The target is a bacterial DUF433 domain-containing protein.

Target sequence: MKTYSEVITISPEIMHGTPVFSGTRVPIQTAIDYFKGGETIDDFLEGFPSVTKEQVLQLLDLLVTNLPVFAA

Starting antibody Fv, numbered sequentially along each chain: VH: QVQLQESGPGLVKPSQTLSLTCTVSGYSITRSFYWNWIRQHPGKGLEWIGYIYYSGSIYYNPSLKSRVTISRDTSKNQFSLKLSSVTAADTAVYYCARAGYDTFYWGQGTLVTVSS VL: DVVMTQSPLSLPVTLGQPASISCRSSQSLQEEGVPAFLEWFQQRPGQSPRLLIYGGSSRFSGVPDRFSGSGSGTDFTLKISRVEAEDVGVYYCYQDYTTVPTFGQGTKLEIK

All structures and effects on binding described here come from computational prediction rather than measurement.

## Variant 1: VL position 34

VL p.Val34Thr adds a hydroxyl to a small side chain in CDR-L1. The parent, meaning the best design so far, is the starting Fv, whose placement is too uncertain to assign Val34 any contacts. Relative to the parent, the replacement is likely detrimental to binding. The variant cannot be placed reliably either, so the cause is unclear.

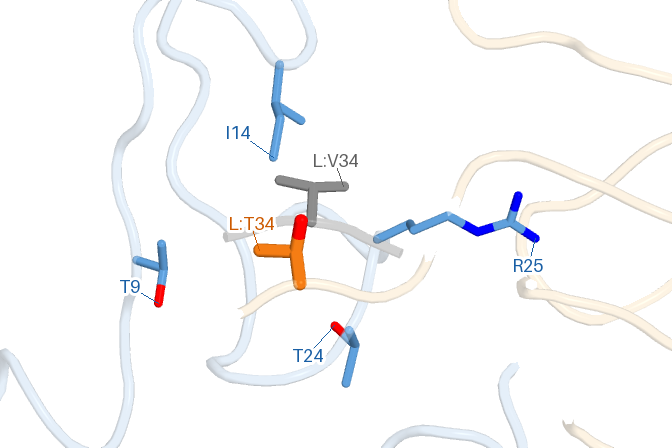
VL p.Val34Thr with target Ile14, Thr24 and Arg25, showing the old side chain in gray, the new one in orange and the target's residues in blue. In every panel, a dashed line is a polar contact in that particular model; some don't hold up in repeat predictions, and the text doesn't count them.

## Variant 2: VL position 31

VL p.Glu31Tyr exchanges an acid for an aromatic residue in CDR-L1, where the parent's contacts are still undefined. The short version: likely better binding, and this becomes the parent.

The Fv now settles into a credible pose, with Tyr31 against target loop residues Glu13, Ile14 and Met15. A ring probably suits this partly hydrophobic patch better than a carboxylate, which target Glu13 could repel.

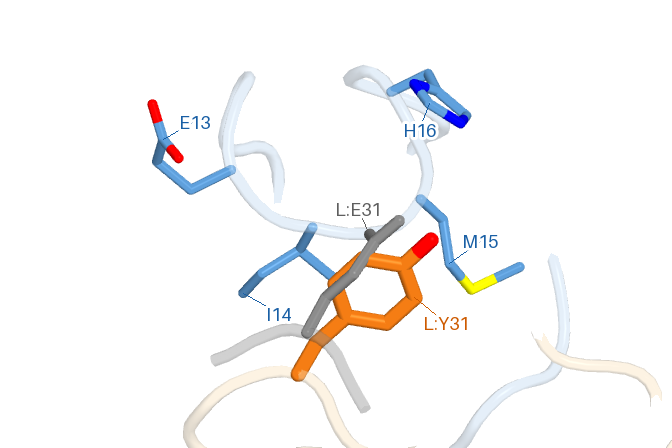
VL p.Glu31Tyr with target Glu13, Ile14, Met15 and His16.

## Variant 3: VL position 35

VL p.Pro35Asn replaces a CDR-L1 proline that rests on target Gly23, Thr24 and Arg25. In predicted binding, the parent has a large advantage. The variant has no dependable pose. Proline restricts the backbone and may hold CDR-L1 in a shape that fits this target loop.

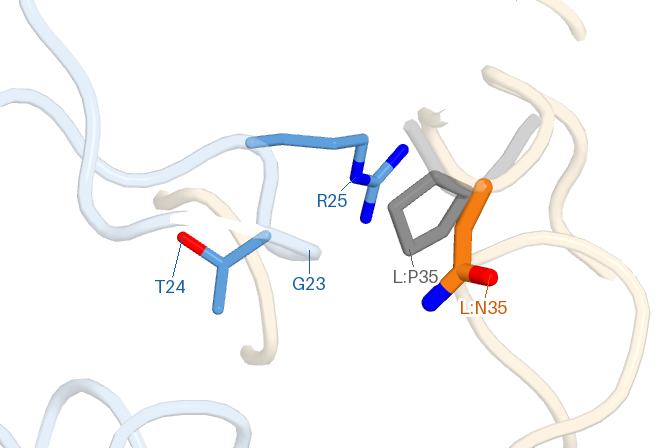
VL p.Pro35Asn laid onto the parent's pose, with target Gly23, Thr24 and Arg25.

## Variant 4: VH position 101

VH p.Tyr101Glu changes a CDR-H3 residue that lies along target Arg25, Val26 and Pro27 and hydrogen-bonds to Arg25 through its backbone. The replacement is likely beneficial for binding and is carried forward.

Glu101 keeps the same contacts, while VL Val34 loses touch with target Ile14. The contacts alone do not explain the gain. A negative charge near target Arg25 may help, although no salt bridge from Glu101 appears.

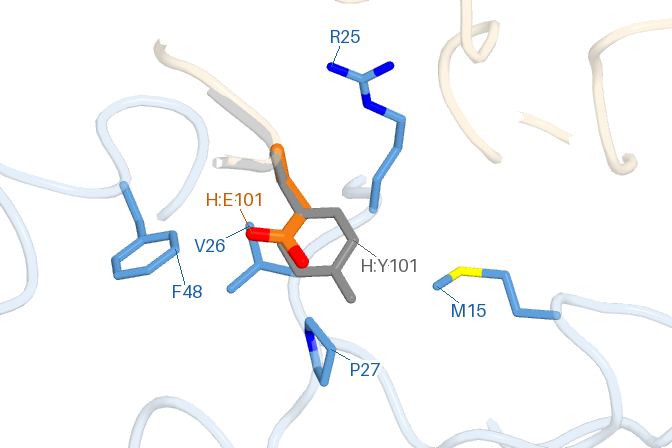
VH p.Tyr101Glu with target Arg25, Val26, Pro27 and Phe48.

## Variant 5: VH position 101

VH p.Glu101Asn puts a shorter, neutral side chain against the same target stretch, Arg25 to Pro27. In short, binding is likely much worse, and Glu101 stays.

The variant cannot be placed with confidence. Charge alone is an incomplete explanation, since neutral tyrosine also supports a pose. Asparagine may be too short to cover this stretch.

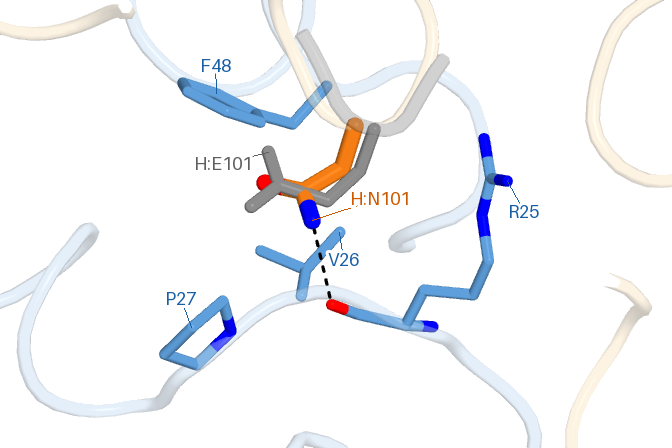
VH p.Glu101Asn with target Arg25, Val26, Pro27 and Phe48.

## Variant 6: VH position 102

VH p.Asp102Met replaces a CDR-H3 aspartate that sits against target Phe48, Pro49 and Ser50, hydrogen-bonding to both the backbone and side chain of Ser50. The predicted comparison strongly favors the parent. No reliable pose remains, probably because methionine cannot reproduce the carboxylate's hydrogen bonds.

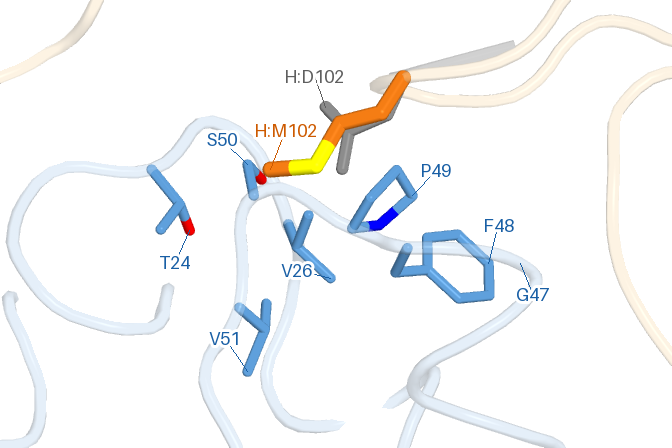
VH p.Asp102Met laid onto the parent's pose, with target Gly47, Phe48, Pro49 and Ser50.

## Variant 7: VH position 32

VH p.Ser32Asp introduces a charge in CDR-H1, where serine touches the target's helical Tyr34. Relative to the parent, this is likely very detrimental to binding. The pose becomes uncertain. A larger, strongly hydrated carboxylate may be costly to fit beside the target's ring.

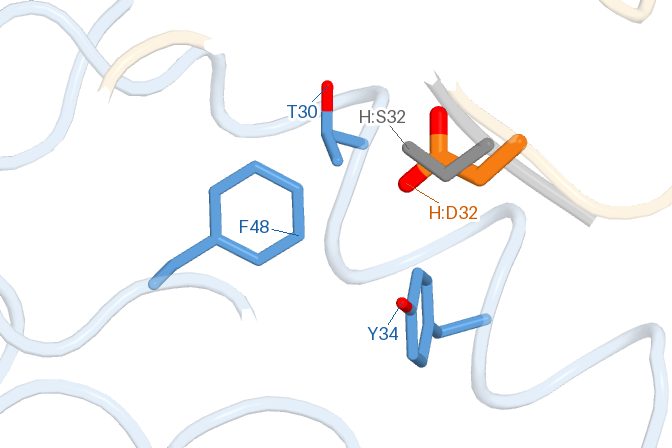
VH p.Ser32Asp with target Thr30, Tyr34 and Phe48.

## Variant 8: VH position 27

VH p.Tyr27Phe removes a CDR-H1 hydroxyl from a residue that hydrogen-bonds to target Tyr34. The short version: likely better binding, making this the new parent.

Phe27 lies against target Tyr34 without that bond. VH Arg31 now contacts target Gly37 and hydrogen-bonds to its backbone, while VH Phe33 gains target Tyr34 and loses Gly47. Dropping the hydroxyl may let the whole loop seat more favorably.

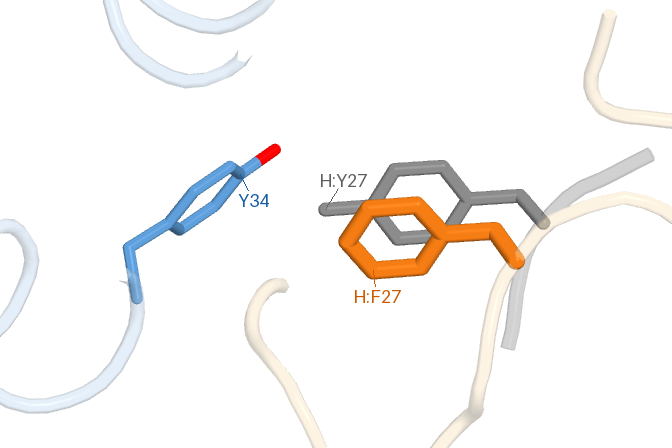
VH p.Tyr27Phe with target Tyr34.

## Variant 9: VH positions 33 and 54

VH p.Phe33Asp/p.Tyr54Thr replaces two aromatic residues. Phe33 in CDR-H1 rests on target Tyr34 and Phe48, while Tyr54 in CDR-H2 touches and hydrogen-bonds to target Asp33. The parent wins the predicted comparison by a wide margin.

The variant has no trustworthy pose. Lost ring packing and a lost hydrogen bond are both plausible causes, but the paired replacements cannot be judged separately.

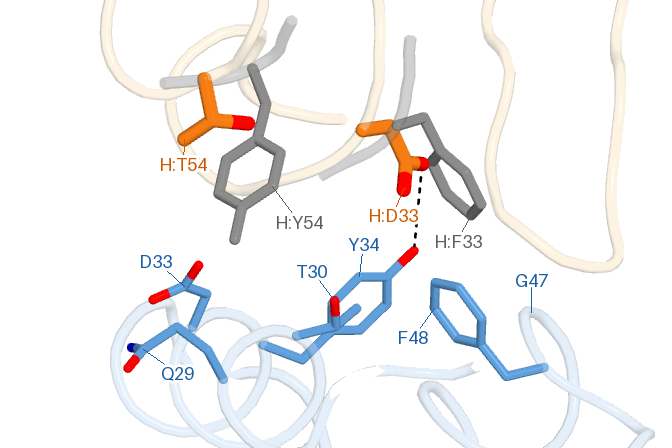
VH p.Phe33Asp/p.Tyr54Thr with target Thr30, Asp33, Tyr34 and Phe48.

## Variant 10: VH position 33 and VL position 96

VH p.Phe33Tyr/VL p.Asp96Thr combines an added hydroxyl with a removed charge. VH Phe33 contacts target Tyr34 and Phe48, whereas VL Asp96 in CDR-L3 only grazes target Arg25. The pair is likely beneficial for binding, and both replacements are kept.

VH Tyr33 preserves the packing and adds a hydrogen bond to target Tyr34. VL Thr96 remains at the fringe of target Arg25. The new bond could contribute, but neither replacement is tested alone.

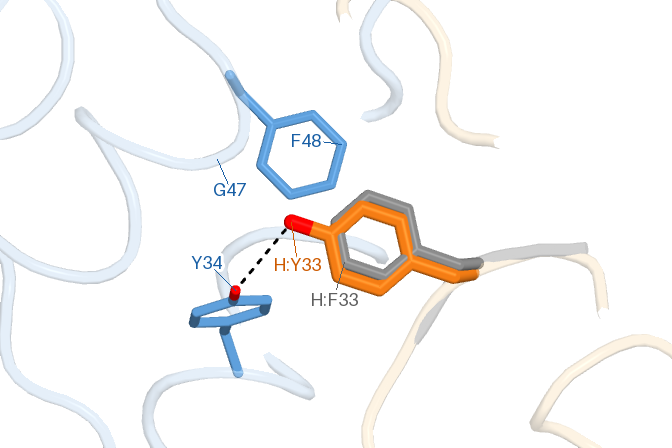
VH p.Phe33Tyr with target Tyr34, Gly47 and Phe48.

## Variant 11: VH position 33

VH p.Tyr33Gln substitutes a flexible amide for the ring that contacts target Tyr34 and Phe48 and hydrogen-bonds to Tyr34. In brief, binding is likely far worse than the parent's.

Gln33 only brushes those residues and makes no hydrogen bond to them. Polarity apparently cannot substitute for a broad aromatic surface.

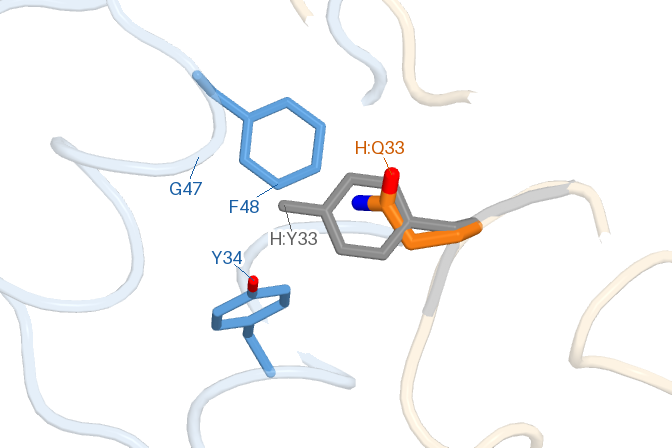
VH p.Tyr33Gln with target Tyr34, Gly47 and Phe48.

## Variant 12: VH position 102

VH p.Asp102Arg reverses the charge of the residue that meets target Phe48 and Pro49 and hydrogen-bonds to Ser50. Predicted binding gives the parent a large advantage. As with methionine, no convincing pose emerges. Both side chains are long and lack a carboxylate, suggesting that this loop needs a compact hydrogen-bond acceptor.

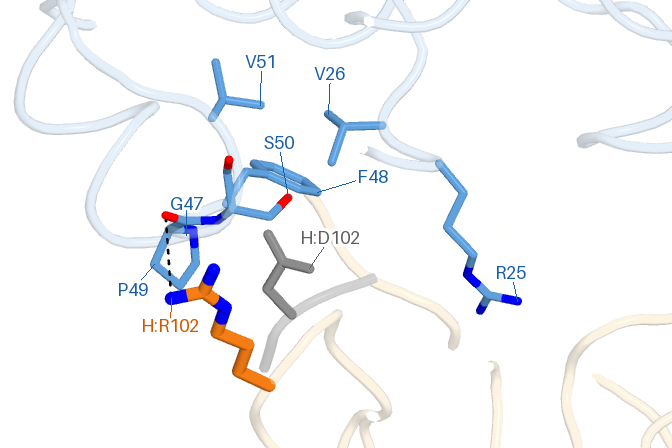
VH p.Asp102Arg with target Arg25, Phe48, Pro49 and Ser50.

## Variant 13: VH position 33

VH p.Tyr33Leu places an aliphatic side chain where tyrosine engages target Tyr34 and Phe48. The replacement is likely highly detrimental to binding and is dropped.

Leu33 retains target Phe48 but loses Tyr34 entirely. VL Tyr54 gains contact with target Pro49, and VL Tyr31 loses target Glu13. Of the residues tried here, only phenylalanine and tyrosine span both target rings well, so shape probably matters beyond hydrophobicity.

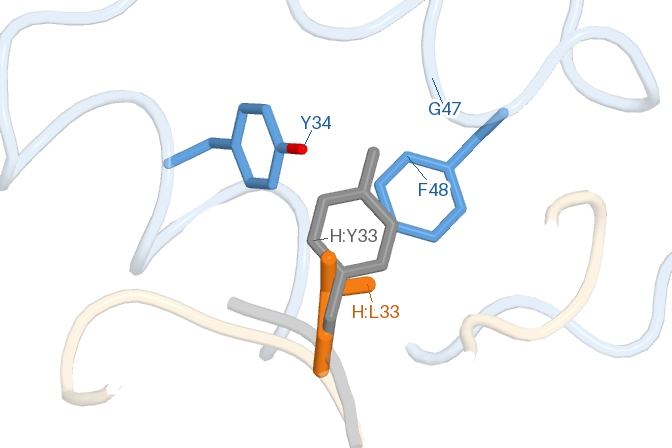
VH p.Tyr33Leu with target Tyr34, Gly47 and Phe48.

## Variant 14: VH position 54

VH p.Tyr54Asn shortens the CDR-H2 residue that rests on target Asp33 and hydrogen-bonds to it. The short version: likely much worse binding, so Tyr54 stays.

The pose is no longer reliable. Asparagine can donate hydrogen bonds but probably lacks the reach and packing surface of tyrosine, as may threonine in variant 9.

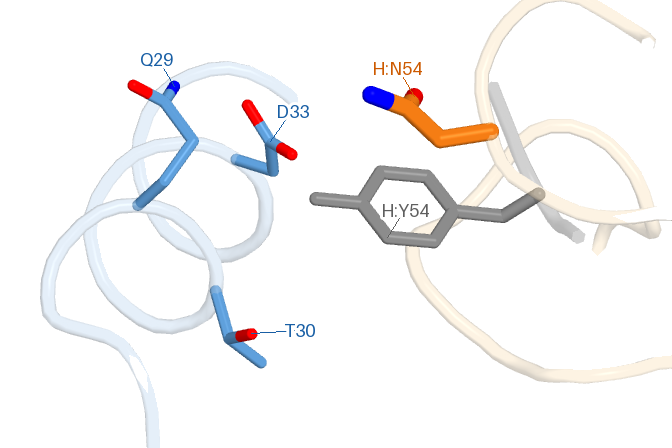
VH p.Tyr54Asn with target Gln29, Thr30 and Asp33.

## Variant 15: VH position 27

VH p.Phe27Tyr restores the hydroxyl on the ring lying against target Tyr34. In predicted binding, the advantage goes to the parent.

Tyr27 keeps the packing and regains its hydrogen bond, but VL Tyr31 loses contact with target Glu13. The bond may come at the cost of a poorer overall fit. As in variant 8, an extra hydrogen bond need not improve the interface.

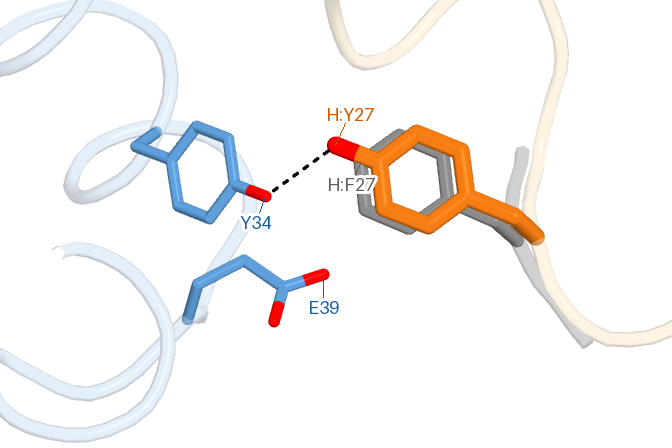
VH p.Phe27Tyr with target Tyr34 and Glu39.

## The resulting design

Variant 10 is the best overall, carrying VH p.Tyr27Phe/p.Phe33Tyr/p.Tyr101Glu and VL p.Glu31Tyr/p.Asp96Thr. It is predicted to bind far better than the starting Fv, with a confidently modelled interface.

Final sequences: VH: QVQLQESGPGLVKPSQTLSLTCTVSGFSITRSYYWNWIRQHPGKGLEWIGYIYYSGSIYYNPSLKSRVTISRDTSKNQFSLKLSSVTAADTAVYYCARAGEDTFYWGQGTLVTVSS VL: DVVMTQSPLSLPVTLGQPASISCRSSQSLQYEGVPAFLEWFQQRPGQSPRLLIYGGSSRFSGVPDRFSGSGSGTDFTLKISRVEAEDVGVYYCYQTYTTVPTFGQGTKLEIK

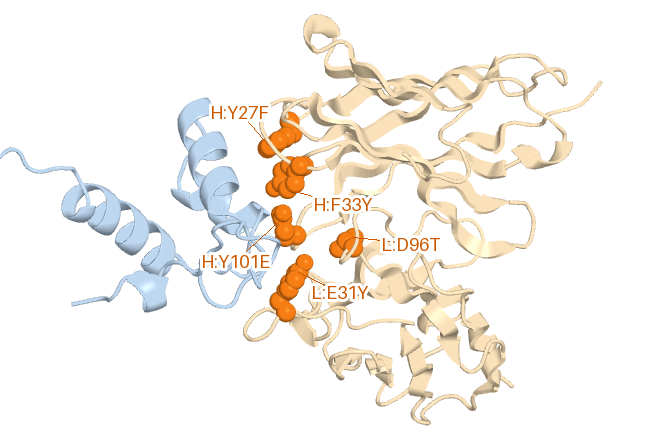
The final complex, with the target in pale blue, the Fv in pale orange and side chains that differ from the start as orange spheres.

## What the predictions favor

Around target Tyr34 and Phe48, the predictions favor aromatic packing: phenylalanine at VH 27 and a ring at VH 33, tyrosine in the best design, with a small serine at VH 32. Target Asp33 is best met by tyrosine at VH 54, and target Ser50 by aspartate at VH 102.

Along target Gly23 to Pro27, they favor glutamate at VH 101 and proline at VL 35. The target's Glu13 to Met15 patch suits tyrosine at VL 31, with VL Val34 touching Ile14 in the final model. That model also has salt bridges from VL Glu39 to target Arg25 and from VH Arg31 to target Glu39, a backbone hydrogen bond from VL Ala36 to target Arg25, and VL Phe37 against target Met15 and Arg25. These last four Fv residues are untested by replacement.

The predictions argue against non-aromatic residues at VH 33 or 54, long side chains at VH 102, an acid at VH 32, asparagine at VH 101 or VL 35, and an added hydroxyl at VH 27 or VL 34.